# Reading an antibody interface with gas vesicle protein F

The target is gas vesicle protein F (GvpF) from Haloferax mediterranei: MSDNLYTYGVIEQEDIELEIDGVAGAERVYTVDYRTLSAVVSDIDTTDPERTDEDVQVHNTVLQHVLEYDGGRTVVPMSFGMAFKNGRTLKGVMRGARRALRSALNDIEGTVELGVKIITSSEGGVSHDAIRADIGDRLSELSINETENDLFSDRLVVNKSYLVARDRRDDFDAAIDTIEEEYGDELTVQYTGPWAPYNFVDIHIGADQQRGR

The starting binder is an antibody Fv: VH: EVQLVESGGGLVKPGGSLRLSCAASGFTFSKYTMHWVRQTPEKRLEWVATIVSGGSYTIFPDSVKGRFTISRDNAKNSLYLQMNSLRAEDTAVYYCARHTYYDFWKEHRAFDVWGQGTTVTVSS VL: DIVMTQTPLSLSVTPGQPASISCKSSQRLKWSYNEQYLNWYLQKPGQSPQLLIYYWSKRASGVPDRFSGSGSGTDFTLKISRVEAEDVGVYYCMQATHRPYTFGGGTKVEIK

This is the structural model for those sequences.
Amino acid sequence: MSDNLYTYGVIEQEDIELEIDGVAGAERVYTVDYRTLSAVVSDIDTTDPERTDEDVQVHNTVLQHVLEYDGGRTVVPMSFGMAFKNGRTLKGVMRGARRALRSALNDIEGTVELGVKIITSSEGGVSHDAIRADIGDRLSELSINETENDLFSDRLVVNKSYLVARDRRDDFDAAIDTIEEEYGDELTVQYTGPWAPYNFVDIHIGADQQRGR
Amino acid sequence: EVQLVESGGGLVKPGGSLRLSCAASGFTFSKYTMHWVRQTPEKRLEWVATIVSGGSYTIFPDSVKGRFTISRDNAKNSLYLQMNSLRAEDTAVYYCARHTYYDFWKEHRAFDVWGQGTTVTVSS
Amino acid sequence: DIVMTQTPLSLSVTPGQPASISCKSSQRLKWSYNEQYLNWYLQKPGQSPQLLIYYWSKRASGVPDRFSGSGSGTDFTLKISRVEAEDVGVYYCMQATHRPYTFGGGTKVEIK
């Protein structure tokens, strides 16, 4: 049996243990503490886990569960596949990144990320710009920040991630519902989340992972 | 059967212009986002331009923004790259490339078909 | 711009032996909901590039299962479990997560 730990994300120090499905068939997700921080982890038999669609979904499900569990908390998410030889190695990485992790937790405190993609039923033209401006104004007013992803289809008029305070989430949901009612069959909306704010943290954890891999 | 064929390359002086063409066949061209990618004499690959299927959205890296224009004619199954104010560092083999078919529910961003390339040499 | 650094620059392999190519990004390939748009291309001698692996680990149509991709964050790997003569060429990684989309410098694979 290996001592390897698969890491999902970092939270303010808190003892959590959940009997839920984890990456690579793990059945328990728990925390490893380092000072005022906790890493959310599960046991794994490798430091180079295979990235499958199933395990990517498991990784996201674990993060969503931790994000919302027992009143919710701030979660700094990690990329899929961050696994360490043992708790000592993990704590060493957390030590090296402690200031960056604390800054990230502060920057996203009390927030979630919401994803919005909108595709039109028709191709191109002037209506796309008007739709984009209308929806952009309405959703931006309800968010703290946003990022725009690239468009790879002429019918994809919105592809954005929004950083939204938890206490504004109901307003954001209502805006999406109103948009769907107003536009009807002219648009299809993909509304996703809540996510730990992947697009709103800039953490370089693992820059030195080569030594412990 | 799927095919992309570039043309329009040649020798041009710094500050000059060229227009590259890419003829597509064997697939429904109007449904695909398209790209231009270049390969330098040092064999480095550089993304140059993207245009969505209907032509309403284009993107460029800063290195060519303002000098290059990408366009398409879906009726003629043709993709174009207009290159202005050419510089020595623009010397390369230029490929057109097809984006993977856009799946709204599960996005991928890969170049799944490439042409044979056309050579642009910028030299005084 | 995200710099994609490939190692080694060249690789000489005895037929039938494994090969491994590393691609490291200068910053985390930022991903919404674990999306990593990291691709691998093979350019055989005298040919244009061809898609080998997309979405960091999925094989393109017709690509043998001896090719596999893995990694996340900043560190990505292409593995060839048993190198064959037809695998000779230059391998490039590419990220399409952040503008501008960037390629690694290439790894030349040769048969020993």

Binder residues are marked HC (heavy chain) or LC (light chain), and unmarked residues belong to the target. Numbering runs sequentially along each chain.

The heavy chain gathers around a target loop running from Asp150 to Leu156, with Phe152 among its residues, and reaches the strand residues Lys117 and Gln190. The light chain meets Asp150 and a second patch that includes Arg51, Asn60, Ser79, Trp195 and Tyr198.

All structures and binding changes here are computed predictions, unconfirmed by measurement. Each step mutates the baseline, the best design so far, and is compared with it.

## The Tyr198 patch and the Phe152 loop

Step 1. What does LC Lys30His do, replacing a lysine that only grazes Tyr198 and Asn199?

Result: Predicted binding is about the same, and the baseline stays. The histidine lies against Ser79 and Tyr198 and hydrogen-bonds to both, but LC Arg28 loses its own bond to Ser79. Gains and losses may simply cancel.

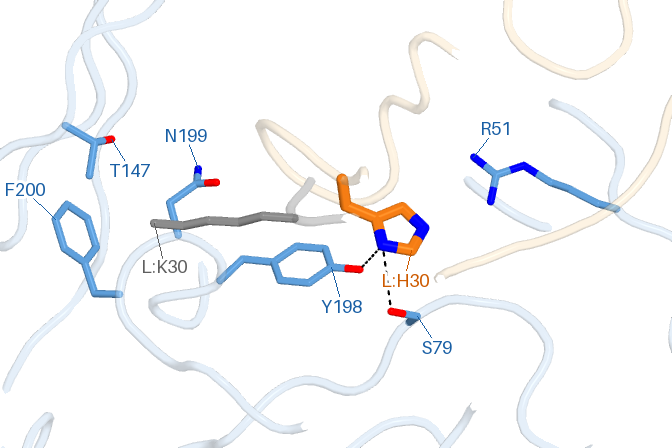
LC Lys30His near Ser79, Tyr198 and Asn199, with the old side chain gray, the new one orange and target residues blue. Only one of the repeated predictions is pictured each time, with dashes for its possible hydrogen bonds; some don't hold up in repeat predictions, and the text doesn't count them.

Step 2. HC Val52 rests against Phe152, Ser153 and Asp154, while LC Lys30 remains at the fringe. How does HC Val52Ser/LC Lys30Tyr fare?

Result: The pair is predicted to boost binding and becomes the baseline. HC Ser52 hydrogen-bonds to Asp154, and LC Tyr30 leans on Tyr198. A small hydroxyl plausibly suits the neighboring carboxylate better than valine does, though this step cannot separate the two mutations.

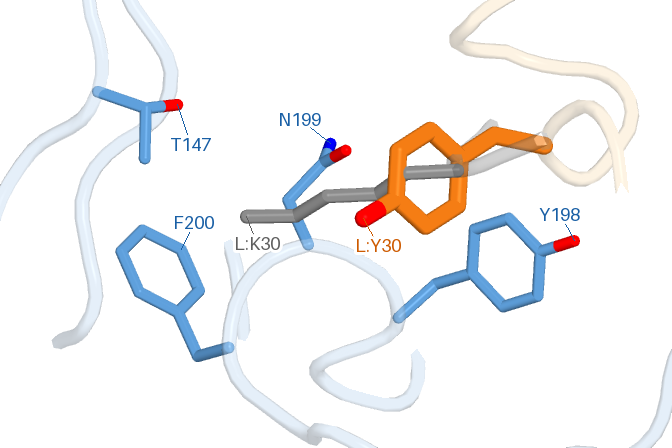
LC Lys30Tyr beside Tyr198, Asn199 and Phe200.

Step 3. HC Ser52 now bonds to Asp154, and HC Glu107 forms a salt bridge with Lys117. What follows from HC Ser52Val/HC Glu107Met?

Result: The variant scores far below the baseline and has no reliable placement on the target, so its contacts cannot be read. The starting design accommodates the valine, which casts suspicion on exchanging a charged glutamate for a hydrophobic methionine.

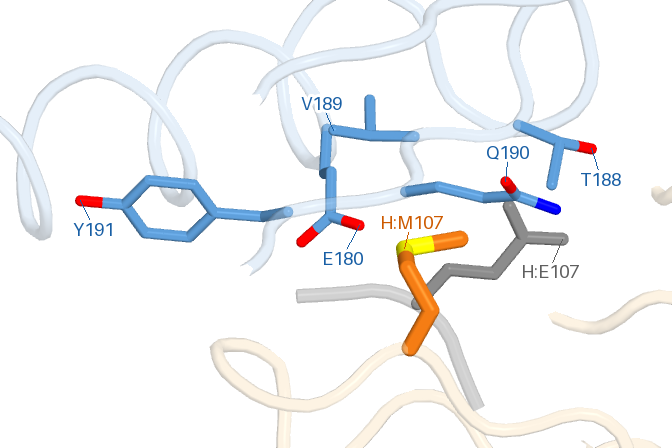
HC Glu107Met near Thr188, Gln190 and Tyr191, with the old binder laid onto the new pose.

Step 4. HC Thr33 touches Phe152 and hydrogen-bonds to its backbone. What is the effect of HC Thr33Gln?

Result: This single mutation is predicted to diminish binding sharply and is dropped. No trustworthy bound structure emerges. The longer glutamine probably lacks room so close to the target loop.

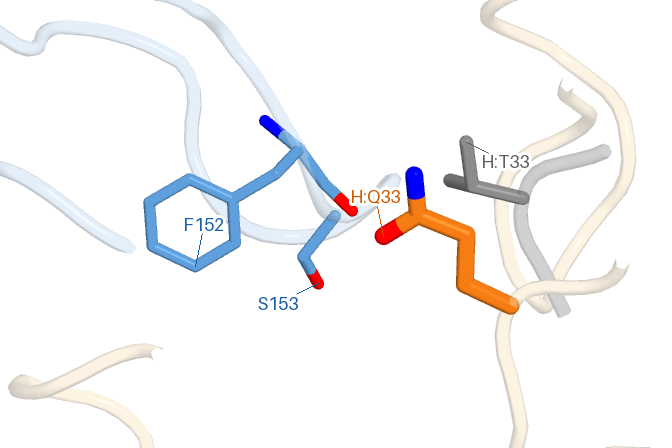
HC Thr33Gln next to Phe152 and Ser153.

Step 5. LC Arg99 makes a salt bridge with Asp150, while HC Ser52 holds Asp154. What happens with HC Ser52Val/LC Arg99Glu?

Result: The modelled interaction gets much weaker, leaving the binding geometry uncertain, and the baseline stands. Placing a negative charge opposite Asp150 is a likely cause, although losing the serine may contribute.

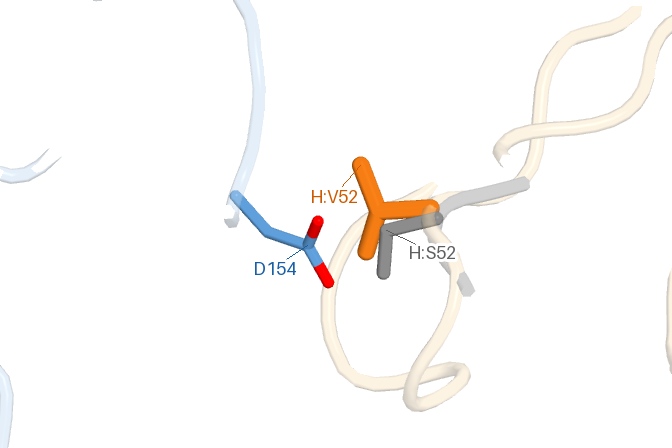
HC Ser52Val near Asp154, with the old binder superimposed on the new pose.

Step 6. HC Thr33 still touches Phe152 and bonds to its backbone. How does HC Thr33Ala compare?

Result: It scores far above the baseline and is carried forward. Alanine keeps the contact with Phe152, HC Ser52 now touches that residue too, and HC Ser53 forms a backbone-to-backbone hydrogen bond with it. A smaller side chain seems to let the loop settle closer, which would also explain the glutamine result. The salt bridge from HC Glu107 to Lys117 disappears, so that pairing appears dispensable.

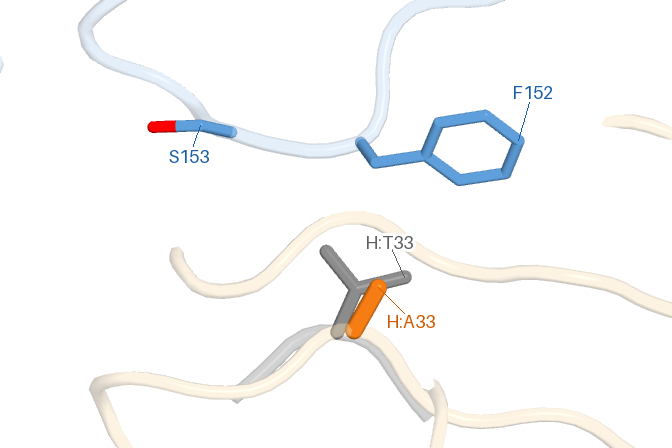
HC Thr33Ala next to Phe152 and Ser153.

## The loop's flanks and CDR-L1

Step 7. HC Tyr102 covers Phe152, Ser153 and Leu156, and LC Gln36 hydrogen-bonds to Arg51. What comes of HC Tyr102Met/LC Gln36Trp?

Result: The pair is predicted to diminish binding and is set aside. Methionine keeps Phe152 and Ser153 but misses Leu156. Tryptophan touches Arg51 and Ser79 without the hydrogen bond. Either the reduced cover of the loop or the lost polar contact could be responsible.

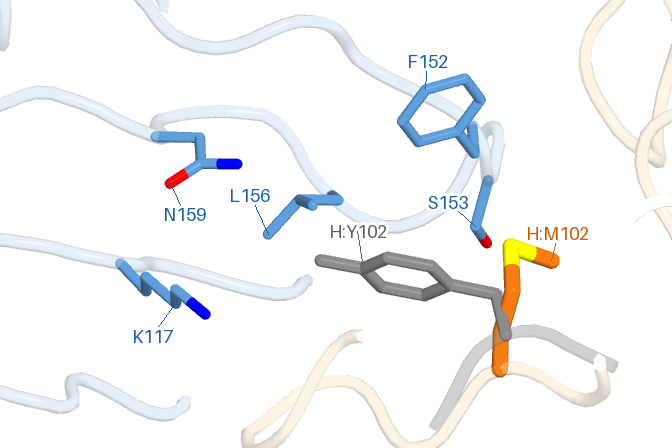
HC Tyr102Met among Phe152, Ser153 and Leu156.

Step 8. HC Ile59 sits against Asp150, while LC Tyr30 touches Ser79 and Tyr198 and bonds to the Phe80 backbone. Where does HC Ile59Phe/LC Tyr30Ile land?

Result: It scores roughly level with the baseline, which is retained. Phenylalanine contacts Leu151 instead of Asp150, and LC Ile30 keeps only Ser79. Both positions may be tolerant, or opposing effects may balance.

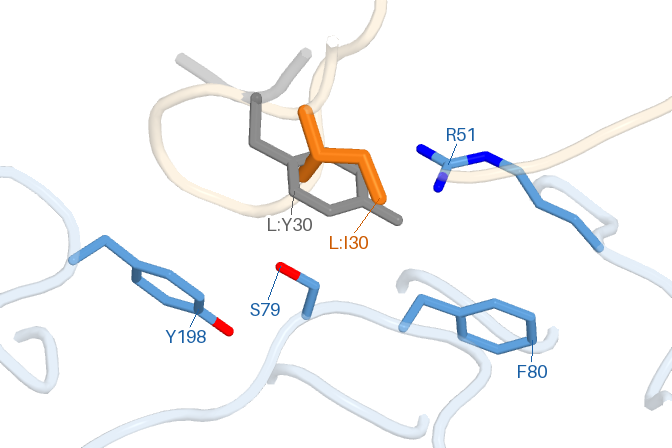
LC Tyr30Ile near Ser79, Phe80 and Tyr198.

Step 9. LC Arg28 hydrogen-bonds to Ser79. What does LC Arg28Leu change?

Result: Predicted binding hardly moves, and arginine stays. Leucine gives up the bond and rests on His204, while LC Tyr30 picks up hydrogen bonds to Asn199. This part of CDR-L1 seems able to trade partners at little cost.

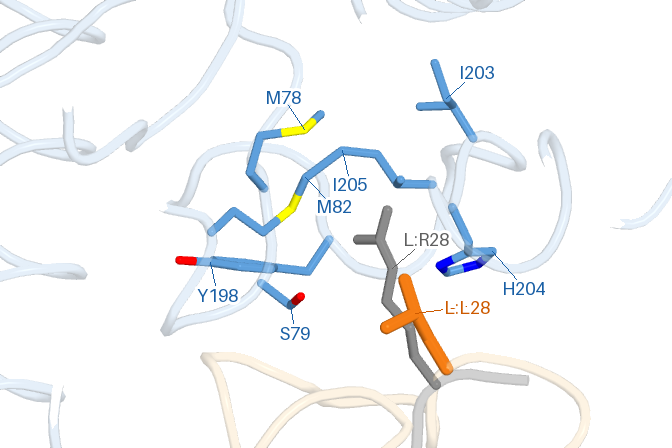
LC Arg28Leu near Ser79, Met82 and His204.

Step 10. HC Ile59 contacts Asp150, and LC Trp31 lies along Thr147, Glu148 and Asn149, hydrogen-bonding to the last. What about HC Ile59Tyr/LC Trp31Tyr?

Result: The modelled interaction gets stronger, and both mutations join the baseline. HC Tyr59 keeps Asp150 and adds a hydrogen bond to the Leu151 backbone, while LC Tyr31 retains the bond to Asn149. The added bond is an attractive explanation, since neither isoleucine nor phenylalanine has a side chain that can make it, but neither tyrosine is tested alone.

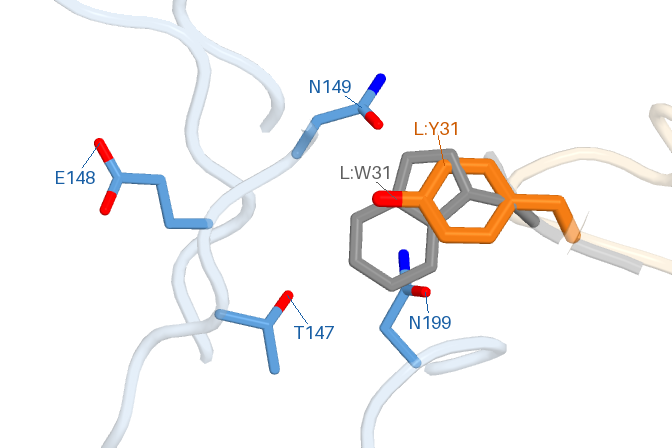
LC Trp31Tyr beside Thr147, Glu148 and Asn149.

## Around Arg51 and Asn149

Step 11. LC Arg28 now only brushes the surface around Ser79. LC Asn34 hydrogen-bonds to Asn60, to the Phe80 backbone and, through its own backbone, to Arg51. How does LC Arg28Gln/LC Asn34Trp perform?

Result: The modelled interaction probably gets weaker, so the baseline is kept. Glutamine bonds to Ser79. Tryptophan preserves the backbone bond to Arg51 and presses against Val56, Asn60 and Trp195, but loses asparagine's other hydrogen bonds. Bulk may be a poor substitute for those polar links.

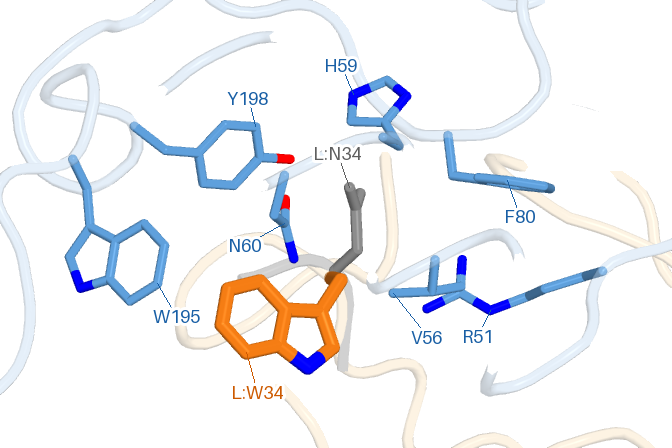
LC Asn34Trp among Arg51, Asn60, Phe80 and Trp195.

Step 12. LC Tyr30 touches Ser79 and bonds to the Phe80 backbone. What is the effect of LC Tyr30Ser?

Result: Predicted binding is essentially unchanged, and the mutation is not kept. Serine hydrogen-bonds to Arg51 instead, while LC Tyr31 lets go of Asn149. An aromatic ring appears unnecessary at LC position 30.

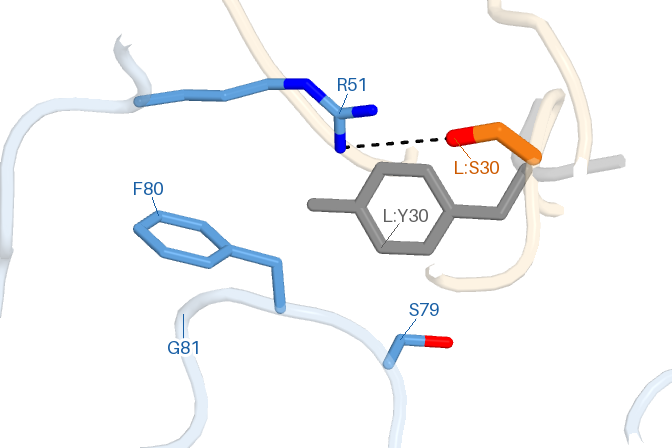
LC Tyr30Ser near Arg51, Ser79 and Phe80.

Step 13. HC Tyr59 engages Asp150 and the Leu151 backbone, and HC Glu107 now hydrogen-bonds to Asn149. What does HC Tyr59Ile/HC Glu107Val do?

Result: It scores far below the baseline and is discarded. Isoleucine finds no lasting contact, and valine touches Phe152. Elsewhere, hydrogen bonds from HC Ser53 to Asp154 and from HC Tyr57 to the Leu156 backbone vanish, suggesting a shifted grip on the loop. Both hydrophobic replacements of HC Glu107 accompany large predicted losses, though each comes with a second mutation.

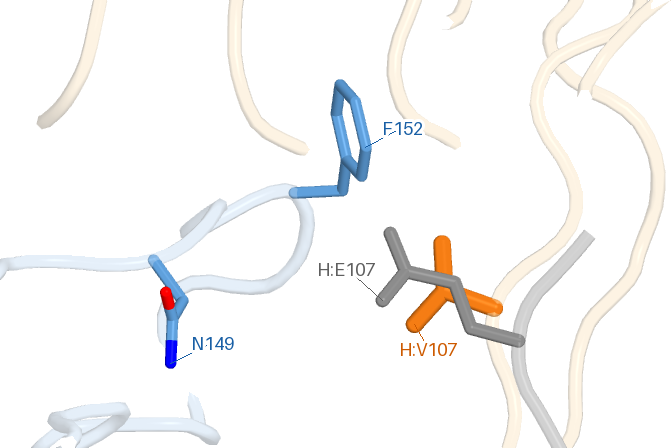
HC Glu107Val beside Asn149 and Phe152.

Step 14. With LC Tyr30 still against Ser79 and bonded to the Phe80 backbone, how does LC Tyr30Asp fare?

Result: It is predicted to boost binding slightly and becomes the baseline. Aspartate forms a salt bridge with Arg51, which may give it an edge over neutral serine. The gain is perhaps limited because LC Arg28 now brings its positive charge close to Arg51, and LC Tyr31 loses Asn149.

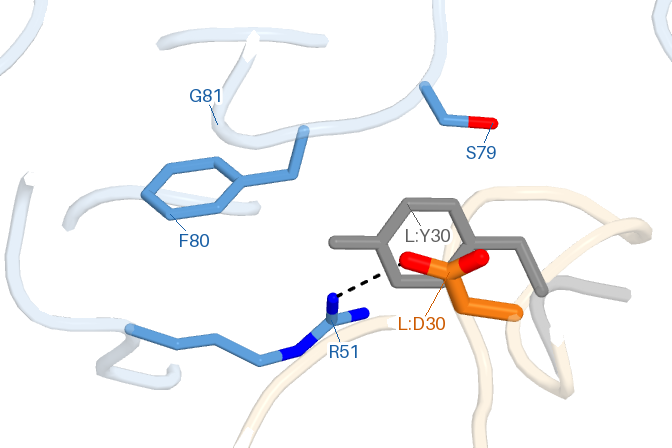
LC Tyr30Asp near Arg51, Ser79 and Phe80.

## The whole interface

The best design comes from step 14 and scores far above the start. It carries HC Thr33Ala, HC Val52Ser, HC Ile59Tyr, LC Lys30Asp and LC Trp31Tyr, and its interface is predicted with confidence.

Its sequence is: VH: EVQLVESGGGLVKPGGSLRLSCAASGFTFSKYAMHWVRQTPEKRLEWVATISSGGSYTYFPDSVKGRFTISRDNAKNSLYLQMNSLRAEDTAVYYCARHTYYDFWKEHRAFDVWGQGTTVTVSS VL: DIVMTQTPLSLSVTPGQPASISCKSSQRLDYSYNEQYLNWYLQKPGQSPQLLIYYWSKRASGVPDRFSGSGSGTDFTLKISRVEAEDVGVYYCMQATHRPYTFGGGTKVEIK

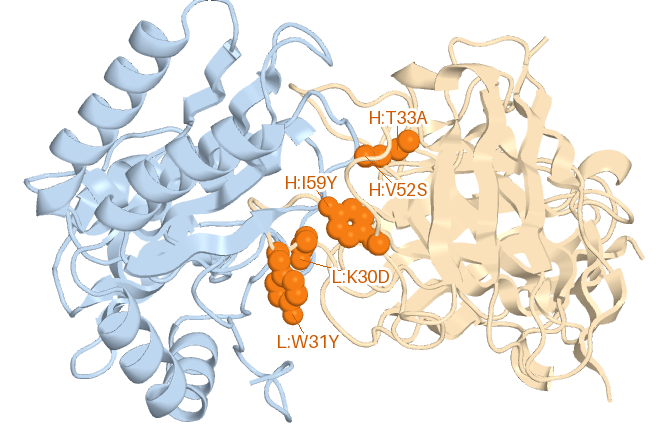
The final complex, with the target pale blue, the binder pale orange and side chains that differ from the start as orange spheres.

The predictions favor, above all, a close fit around the Phe152 loop. The clearest evidence is at HC position 33, where a small alanine alone gives a large gain. Paired mutations support serine at HC 52, facing Asp154, and tyrosine at HC 59, reaching the Leu151 backbone. They also argue for keeping the aromatic HC Tyr102 over Phe152 and Leu156, the positive LC Arg99 opposite Asp150, and the polar HC Glu107.

On the second patch, LC Tyr33 rests against Trp195 and Tyr198, and the compact, hydrogen-bonding LC Asn34 is probably worth preserving. LC positions 28 and 30 are more forgiving, with a slight preference for a negative charge at LC 30 beside Arg51.

The predictions disfavor a long side chain at HC 33 and, less directly, an acid at LC 99 or a hydrophobic residue at HC 107. New contacts along CDR-L1 often just replace old ones, whereas every large predicted change involves a position around the Phe152 loop.